# Editing a nanobody against small nuclear ribonucleoprotein E

The target was metazoan small nuclear ribonucleoprotein E: MASKSFSGRKLMVQPINLIFRFVQNKTRVQIWLYEDTTTRLEGIITGFDEYMNLVLKDTEEINLTNNERNSFGRLMLKGENVTVIMKCPRPEED

The starting nanobody, numbered sequentially along its chain, was: QVQLQESGGGLVQPGGSLRLSCAASGTISSITRIGWYRQAPGKERELVASISRGGRTIYAESVEGRFTISRDNVKNTLYLQMNSLKPEDTAMYYCRDSSSTSWGQGTQVTVSS

A model of the two together, with the target as the first chain:
């Protein structure tokens, strides 16, 4: 079902559509944290809302200073923490 | 050279509260991110909560709404207020900053009736 609607809130629709695709495809994402250049998160988004609050599963904390990974389960991540959401790079795709 | 030492653990009944402390040997206001982690016997260590230099918090889903992480830059101390404790919260609790590769001795929290 496709319905084209004119919207004055185009920016809101685009971020939601991107996150929705990540959830649908079970894409492992890397998340960059606000004011934090040493720690990132990786995981699979299982839920979200219009404020970009996220629920993640199979989450890892990545320490960029020493490349240490700490495995975690499910996290609740408020949108205020998030600066970038991107597909995890895979070595074979580079 | 900032070293972190955990304290405040103990034995409590279900529904009880504890406040954990993480005392720093130096200034914590310059540390990018400090977190509380826990490990129950035979289980993997997990993130409980973390707080950024700017005060933004992250919580594991299992503790959201019950635990509160905070920092006191004057006392150079990080806190974890744990309310509505459950037996599954039983674990050794550790604090660690984002630049460290080692773990302290931890502080034991035991929730048992």
């Amino acid at each position: 079902m496709a319905s084209k609607s004119f919207s004055g809130r185009k920016l809101m629709v685009q971020p939601i559509n991107l996150i929705f695709r990540f959830v649908q495809n079970k894409t492992r994402v890397q998340i960059w944290l606000y004011e934090d250049t040493t720690t990132r998160l990786e995981g699979i988004i299982t839920g979200f809302d219009e404020y970009m609050n996220l629920v993640l599963k199979d989450t890892e904390e990545i320490n960029l200073t020493n490349n240490e990974r700490n495995s975690f389960g499910r996290l609740m991540l408020k949108g205020e923490n998030v600066t970038v959401i991107m597909k995890c790079p895979r070595p074979e795709e580079d | 050279q900032v070293q972190l030492q955990e304290s405040g653990g103990g034995l409590v009944q279900p529904g009880g509260s504890l406040r954990l402390s993480c005392a720093a040997s130096g200034t914590i206001s310059s540390i990018t991110r400090i977190g509380w982690y826990r490990q129950a016997p035979g289980k993997e260590r997990e993130l409980v909560a973390s707080i950024s230099r700017g005060g933004r918090t992250i919580y594991a889903e299992s503790v959201e709404g019950r635990f509160t992480i905070s920092r006191d830059n004057v006392k150079n101390t990080l806190y974890l207020q744990m309310n509505s404790l459950k037996p599954e919260d039983t674990a050794m609790y550790y604090c660690r900053d984002s630049s460290s590769t080692s773990w302290g001795q931890g502080t034991q929290v035991t929730v048992s009736s």

Every structure and binding outcome here came from prediction, and none from measurement.

## CDR2 and CDR3 contacts

The first candidate carried R56E in CDR2. The binder's R56 had rested against the target's Y34, E80 and N81 and hydrogen-bonded to the E80 backbone. Predicted binding was much weaker. The glutamate retained only the N81 contact, probably because it was shorter, could not donate the hydrogen bond and brought negative charge toward an acidic residue.

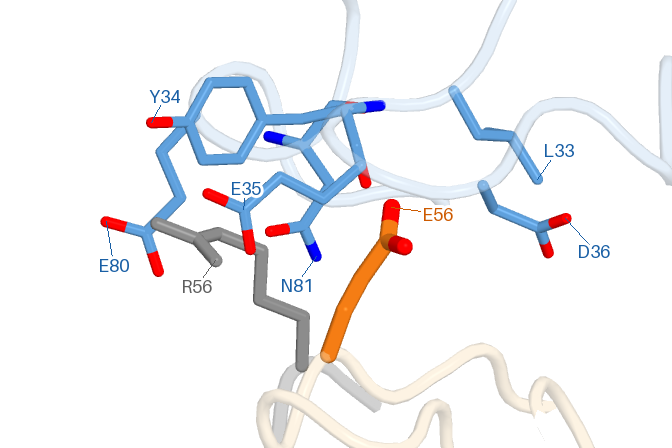
R56E near the target's Y34, E80 and N81, with the old side chain in gray, the new one in orange and target residues in blue. Here and below, any dashes link polar atoms that lie close in one sampled model; the discussion ignores those that don't recur across predictions.

S100T changed a CDR3 serine that only grazed the target's N63, N66 and E68. The edit was predicted to be tolerated, with no clear gain, so the starting sequence remained the working design. Threonine still brushed N66 and E68, and its extra methyl group apparently found little to do.

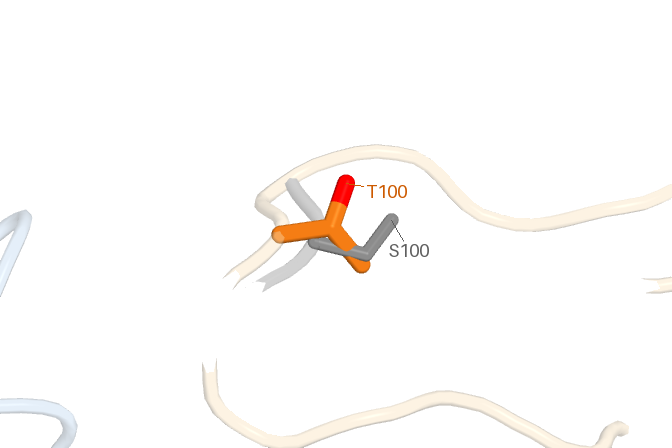
S100T, with no target residue near enough to be drawn.

The next candidate paired S98G with S100A. The backbone of the binder's S98 had hydrogen-bonded to the target's N63, while S100 made only its glancing contacts. The pair was computed to be favorable and entered the working design. G98 kept the N63 bond, the A100 backbone gained one to the target's N66, and the binder's I58 picked up the target's N81. Smaller side chains may have let the CDR3 backbone settle against the target, though neither edit could be credited alone.

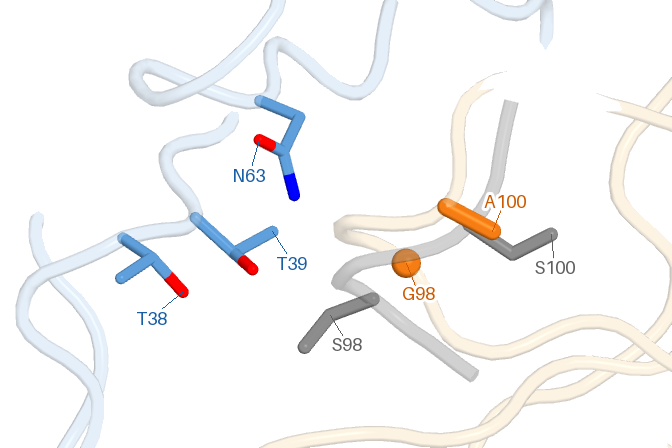
S98G and S100A, shown with the target's T38, T39 and N63.

## CDR1 and CDR2 around the target's Y34, D36 and F72

T32H and R33N came together in CDR1. The binder's T32 had leaned on the target's D36, and R33 had formed a salt bridge with that aspartate while touching T39. The predicted effect was strongly negative, and the nanobody could no longer be placed reliably on the target. Loss of the charge pair was a plausible cause, but the bulkier histidine could also have contributed.

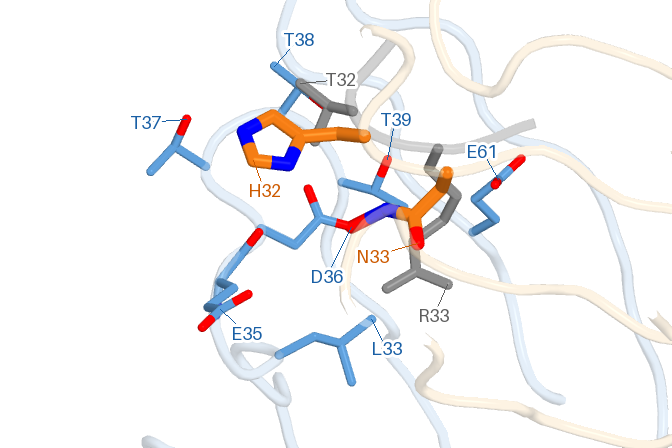
T32H and R33N, with target residues including D36, T38 and T39.

R56E was then tried on the updated working design, where the arginine still contacted the target's Y34, E80 and N81. The edit was computed to be unfavorable. This time the glutamate touched both Y34 and N81, but it lost the E80 backbone bond and sat close to E80's negative charge. Repulsion and the missing bond likely outweighed a new link from the binder's S99 backbone to the target's N66.

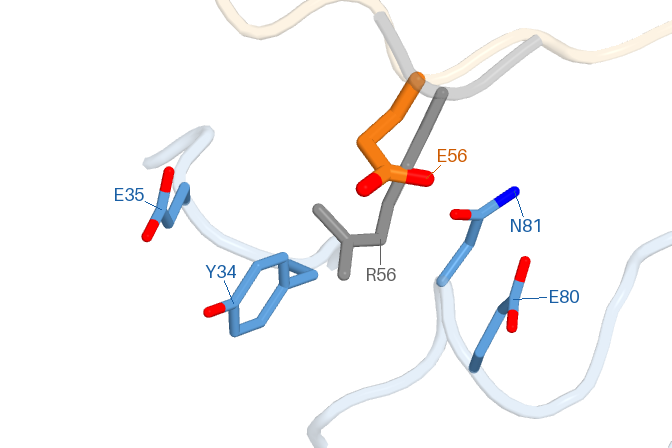
R56E beside the target's Y34, E35, E80 and N81.

Y59F removed the hydroxyl from a CDR2 tyrosine that, in the working design, lay only loosely against the target's F72, L75 and M76. Predicted binding was stronger, and F59 was carried forward. The phenylalanine made the same faint contacts, so these did not explain the gain. A hydrogen bond appeared between the binder's S50 and the target's E61, which suggested an indirect shift in how CDR2 sat.

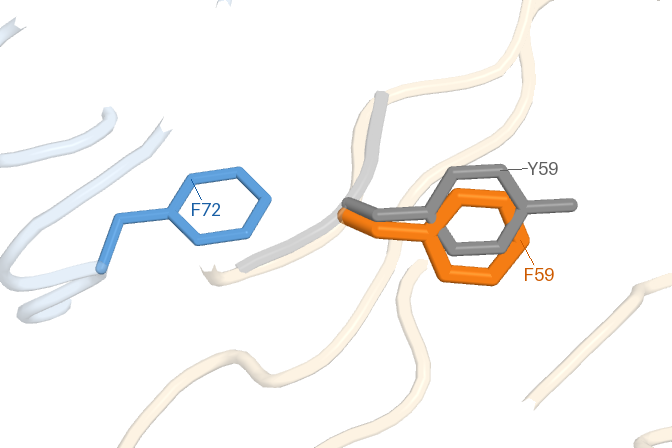
Y59F next to the target's F72.

Another candidate combined T32H with R56Q. The binder's T32 had touched the target's D36, while R56 had lain against Y34 and E80 and bonded to the E80 backbone. Together the edits were predicted to be very damaging. H32 contacted T38 instead of D36, and Q56 touched Y34 and N81 but let go of E80. Hydrogen bonds elsewhere were both gained and lost. Even a neutral residue at position 56 thus failed to reproduce arginine's contacts, although its share of the damage could not be separated from the histidine's.

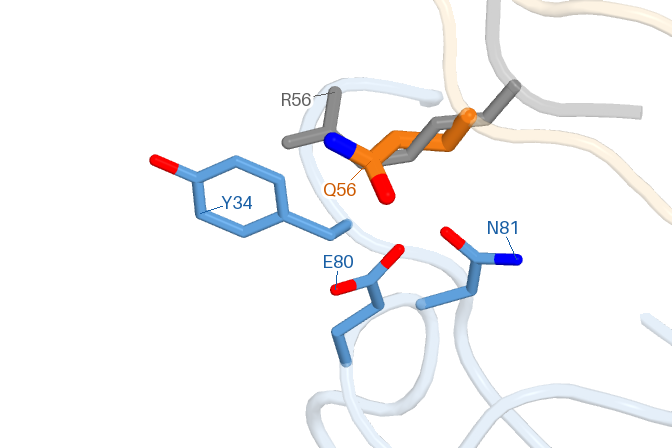
R56Q with the target's Y34, E80 and N81.

## The target's hydrophobic strands and the loop after N63

F59Y was paired with S99L. The binder's F59 had skimmed the target's F72, L75 and M76, and S99 in CDR3 had hydrogen-bonded to N63 and rested on T65. This candidate was expected to hurt binding considerably. Y59 formed a backbone-to-backbone bond with M76, while L99 lay against T38 and T65 without the N63 bond. Leucine has no polar group to replace a serine hydroxyl, which may explain part of the loss, but the edit at position 59 also undid an earlier gain.

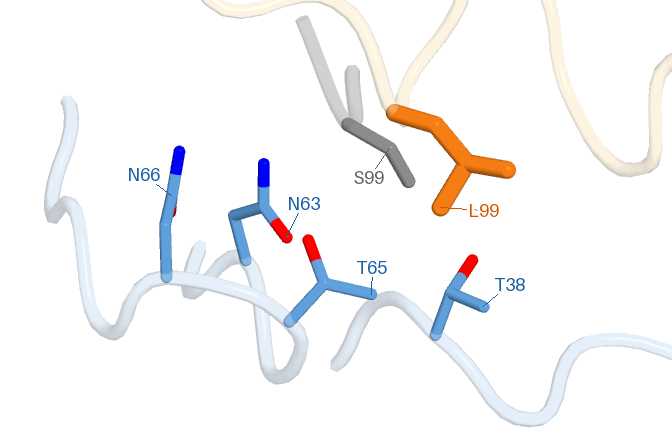
S99L among the target's T38, N63, T65 and N66.

I58L moved a branch point in a CDR2 side chain that had nestled among the target's L33, F72, L75, L77 and N81. The predicted effect was negative. Leucine reached L41 and kept F72 but left the rest of that patch, and the binder's R56 stopped packing against the target's E80. Because the two residues are isomers of similar hydrophobicity, shape was the likely difference.

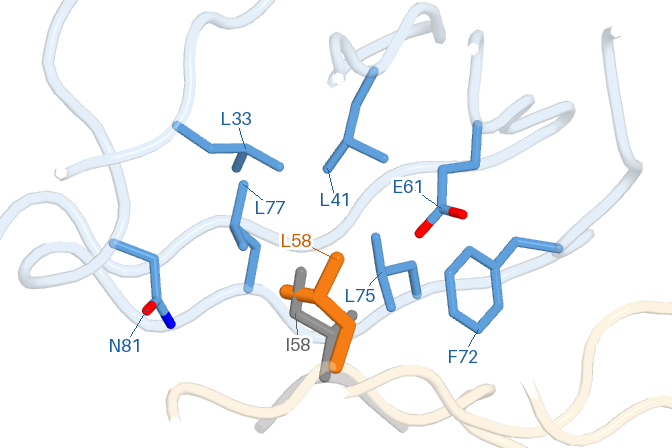
I58L surrounded by the target's L33, L41, F72, L75, L77 and N81.

S99K, alone, replaced the binder serine that bonded to the target's N63 and touched T65. Predicted binding weakened. Lysine contacted T38 instead, and the neighboring G98 and A100 both lost their backbone bonds to the target's N66. Like leucine before it, the larger side chain met T38 and gave up the N63 bond, suggesting that a small polar residue suited this spot.

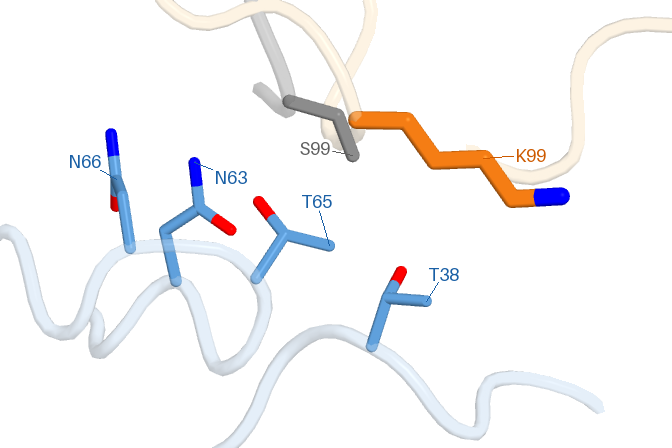
S99K with the target's T38, N63, T65 and N66.

S50T added a methyl group to the CDR2 serine that hydrogen-bonded to the target's E61. The edit was predicted to be advantageous and joined the working design. T50 packed against the target's F72, and the E61 bond was no longer seen. Nonpolar contact with the aromatic ring was probably worth more than a polar bond that water could replace.

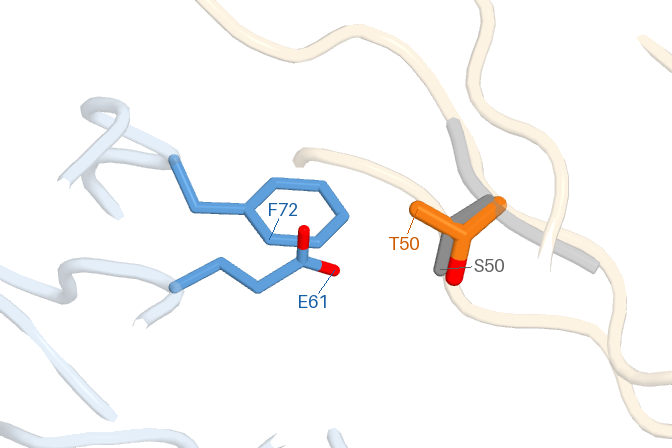
S50T near the target's E61 and F72.

## The target's acidic loop and the strands beside it

R33K kept the positive charge of the CDR1 arginine that paired with the target's D36 and lay against T39. It was computed to be unfavorable. Lysine formed salt bridges with the target's D36 and E61 and a hydrogen bond to T39, which looked attractive locally. However, the binder's T32 lost the target's D36, and R56 lost its hold on the target's E80. The new polar contacts may have come at the price of a poorer fit across both loops.

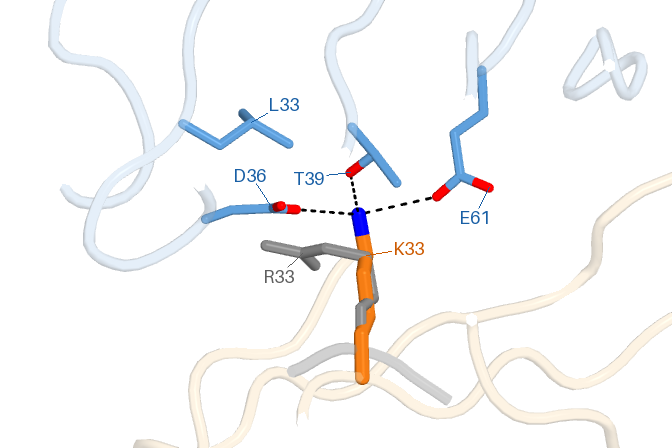
R33K with the target's L33, D36, T39 and E61.

R33N and I58G were then combined. The binder's R33 had supplied the salt bridge to the target's D36, and I58 had filled the patch around L33, F72, L75 and L77. The candidate was predicted to be severely damaging, and no trustworthy bound arrangement emerged. Removing a charge pair and a hydrophobic side chain at once presumably left too little to fix the nanobody in place, though their separate costs were unknown.

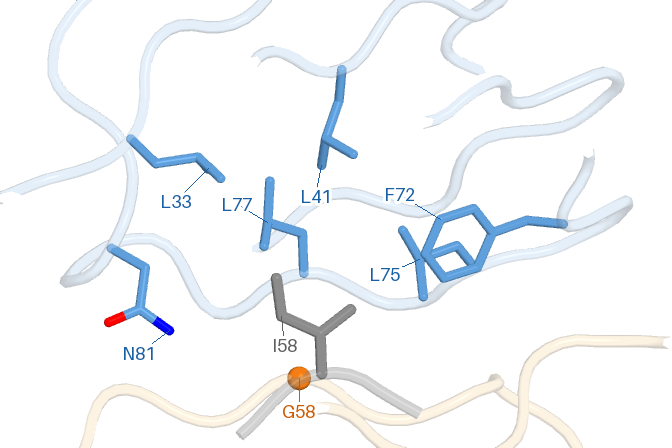
I58G facing the target's L33, L41, F72, L75, L77 and N81.

T32Y, by itself, replaced the CDR1 threonine that rested on the target's D36. Predicted binding was far weaker. The tyrosine left D36 and made only marginal contact with the target's E35. In CDR3, G98 lost its bond to the target's N66 and S99 its bond to N63. A large ring probably did not fit here and shifted the nanobody, an idea consistent with both T32H candidates.

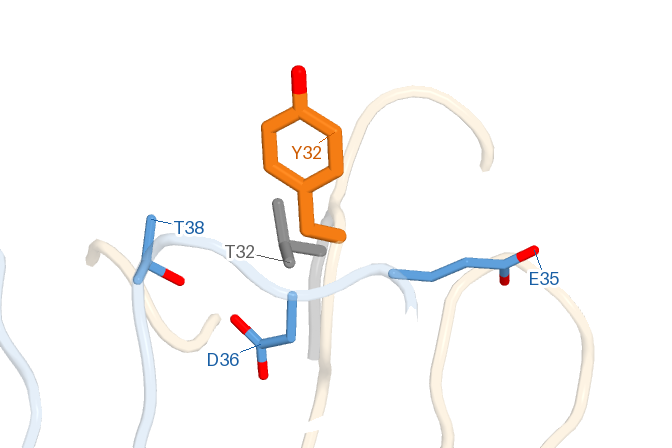
T32Y beside the target's E35, D36 and T38.

T50A shortened the binder threonine that sat against the target's F72. The predicted effect was sharply negative. Alanine held no lasting contact with the target, and the binder's framework residue L47 lost the target's E61 and N70. Serine had offered a hydrogen bond at this position and threonine had offered packing, whereas alanine seemed too small and inert to provide either.

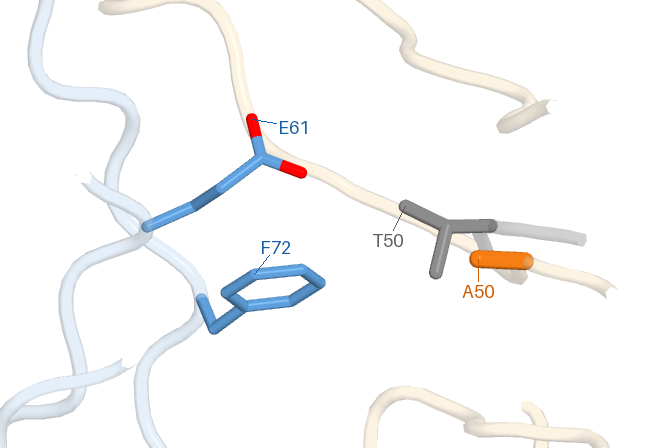
T50A with the target's E61 and F72.

I58Y was combined with F59Y in CDR2. The binder's I58 had contacted the target's L33, F72, L75, L77 and N81, while F59 had only light contacts nearby. The pair was computed to be highly unfavorable. Y58 touched L33, L41, L75 and L77 and hydrogen-bonded to the target's E61, and the Y59 backbone bonded to M76. Yet both position 58 and the binder's T50 lost the target's F72, and S99 lost its bond to the target's N63. The larger ring may have displaced its neighbors, although its effect was not isolated from that of F59Y.

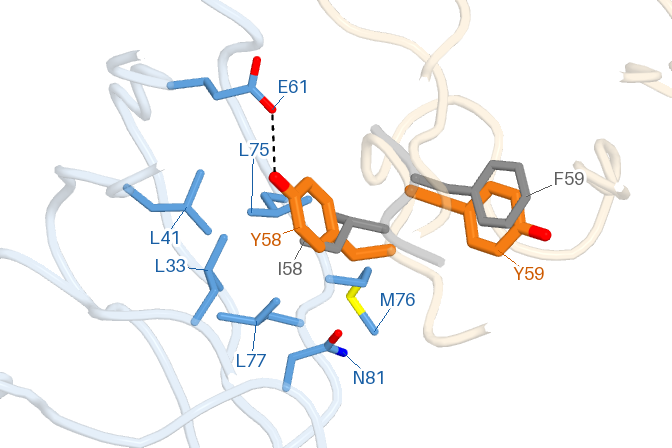
I58Y and F59Y, with target residues including L33, L41, E61, L75, M76 and L77.

## The interface as a whole

The best design carried S50T, Y59F, S98G and S100A, and its predicted binding was much stronger than that of the start, with a confidently modelled interface.

Its sequence was: QVQLQESGGGLVQPGGSLRLSCAASGTISSITRIGWYRQAPGKERELVATISRGGRTIFAESVEGRFTISRDNVKNTLYLQMNSLKPEDTAMYYCRDGSATSWGQGTQVTVSS

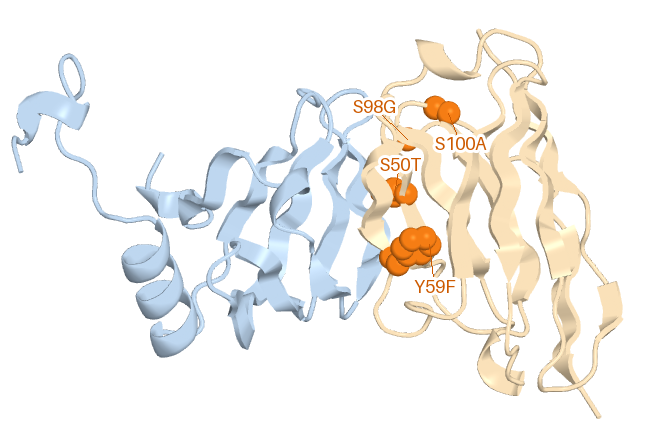
The whole final complex, with the target in pale blue, the binder in pale orange and the side chains that differ from the start as orange spheres.

Against the target's hydrophobic strands, the predictions favored compact, beta-branched binder residues: I58 on L33, F72, L75 and L77, and T50 on F72. Phenylalanine was preferred to tyrosine at binder position 59, for reasons its contacts left unclear. The framework added support that no edit tested, with the binder's L47 and A60 on the target's F72 and the binder's E61 paired with the target's R74.

At the acidic sites, the predictions favored arginine: the binder's R33 at the target's D36, with a small T32 beside it, and the binder's R56 at Y34 and E80. The binder's R96, never edited, paired with the target's E68. Along the target's N63, T65 and N66, the preferred CDR3 residues were the small G98, S99 and A100, which bonded largely through their backbone.

The predictions argued against negative charge at binder position 56, lysine in place of R33, bulky residues at 32 or 99, leucine at 58 and alanine at 50. They also gave little reward to new polar bonds that came at the expense of existing contacts elsewhere on the target.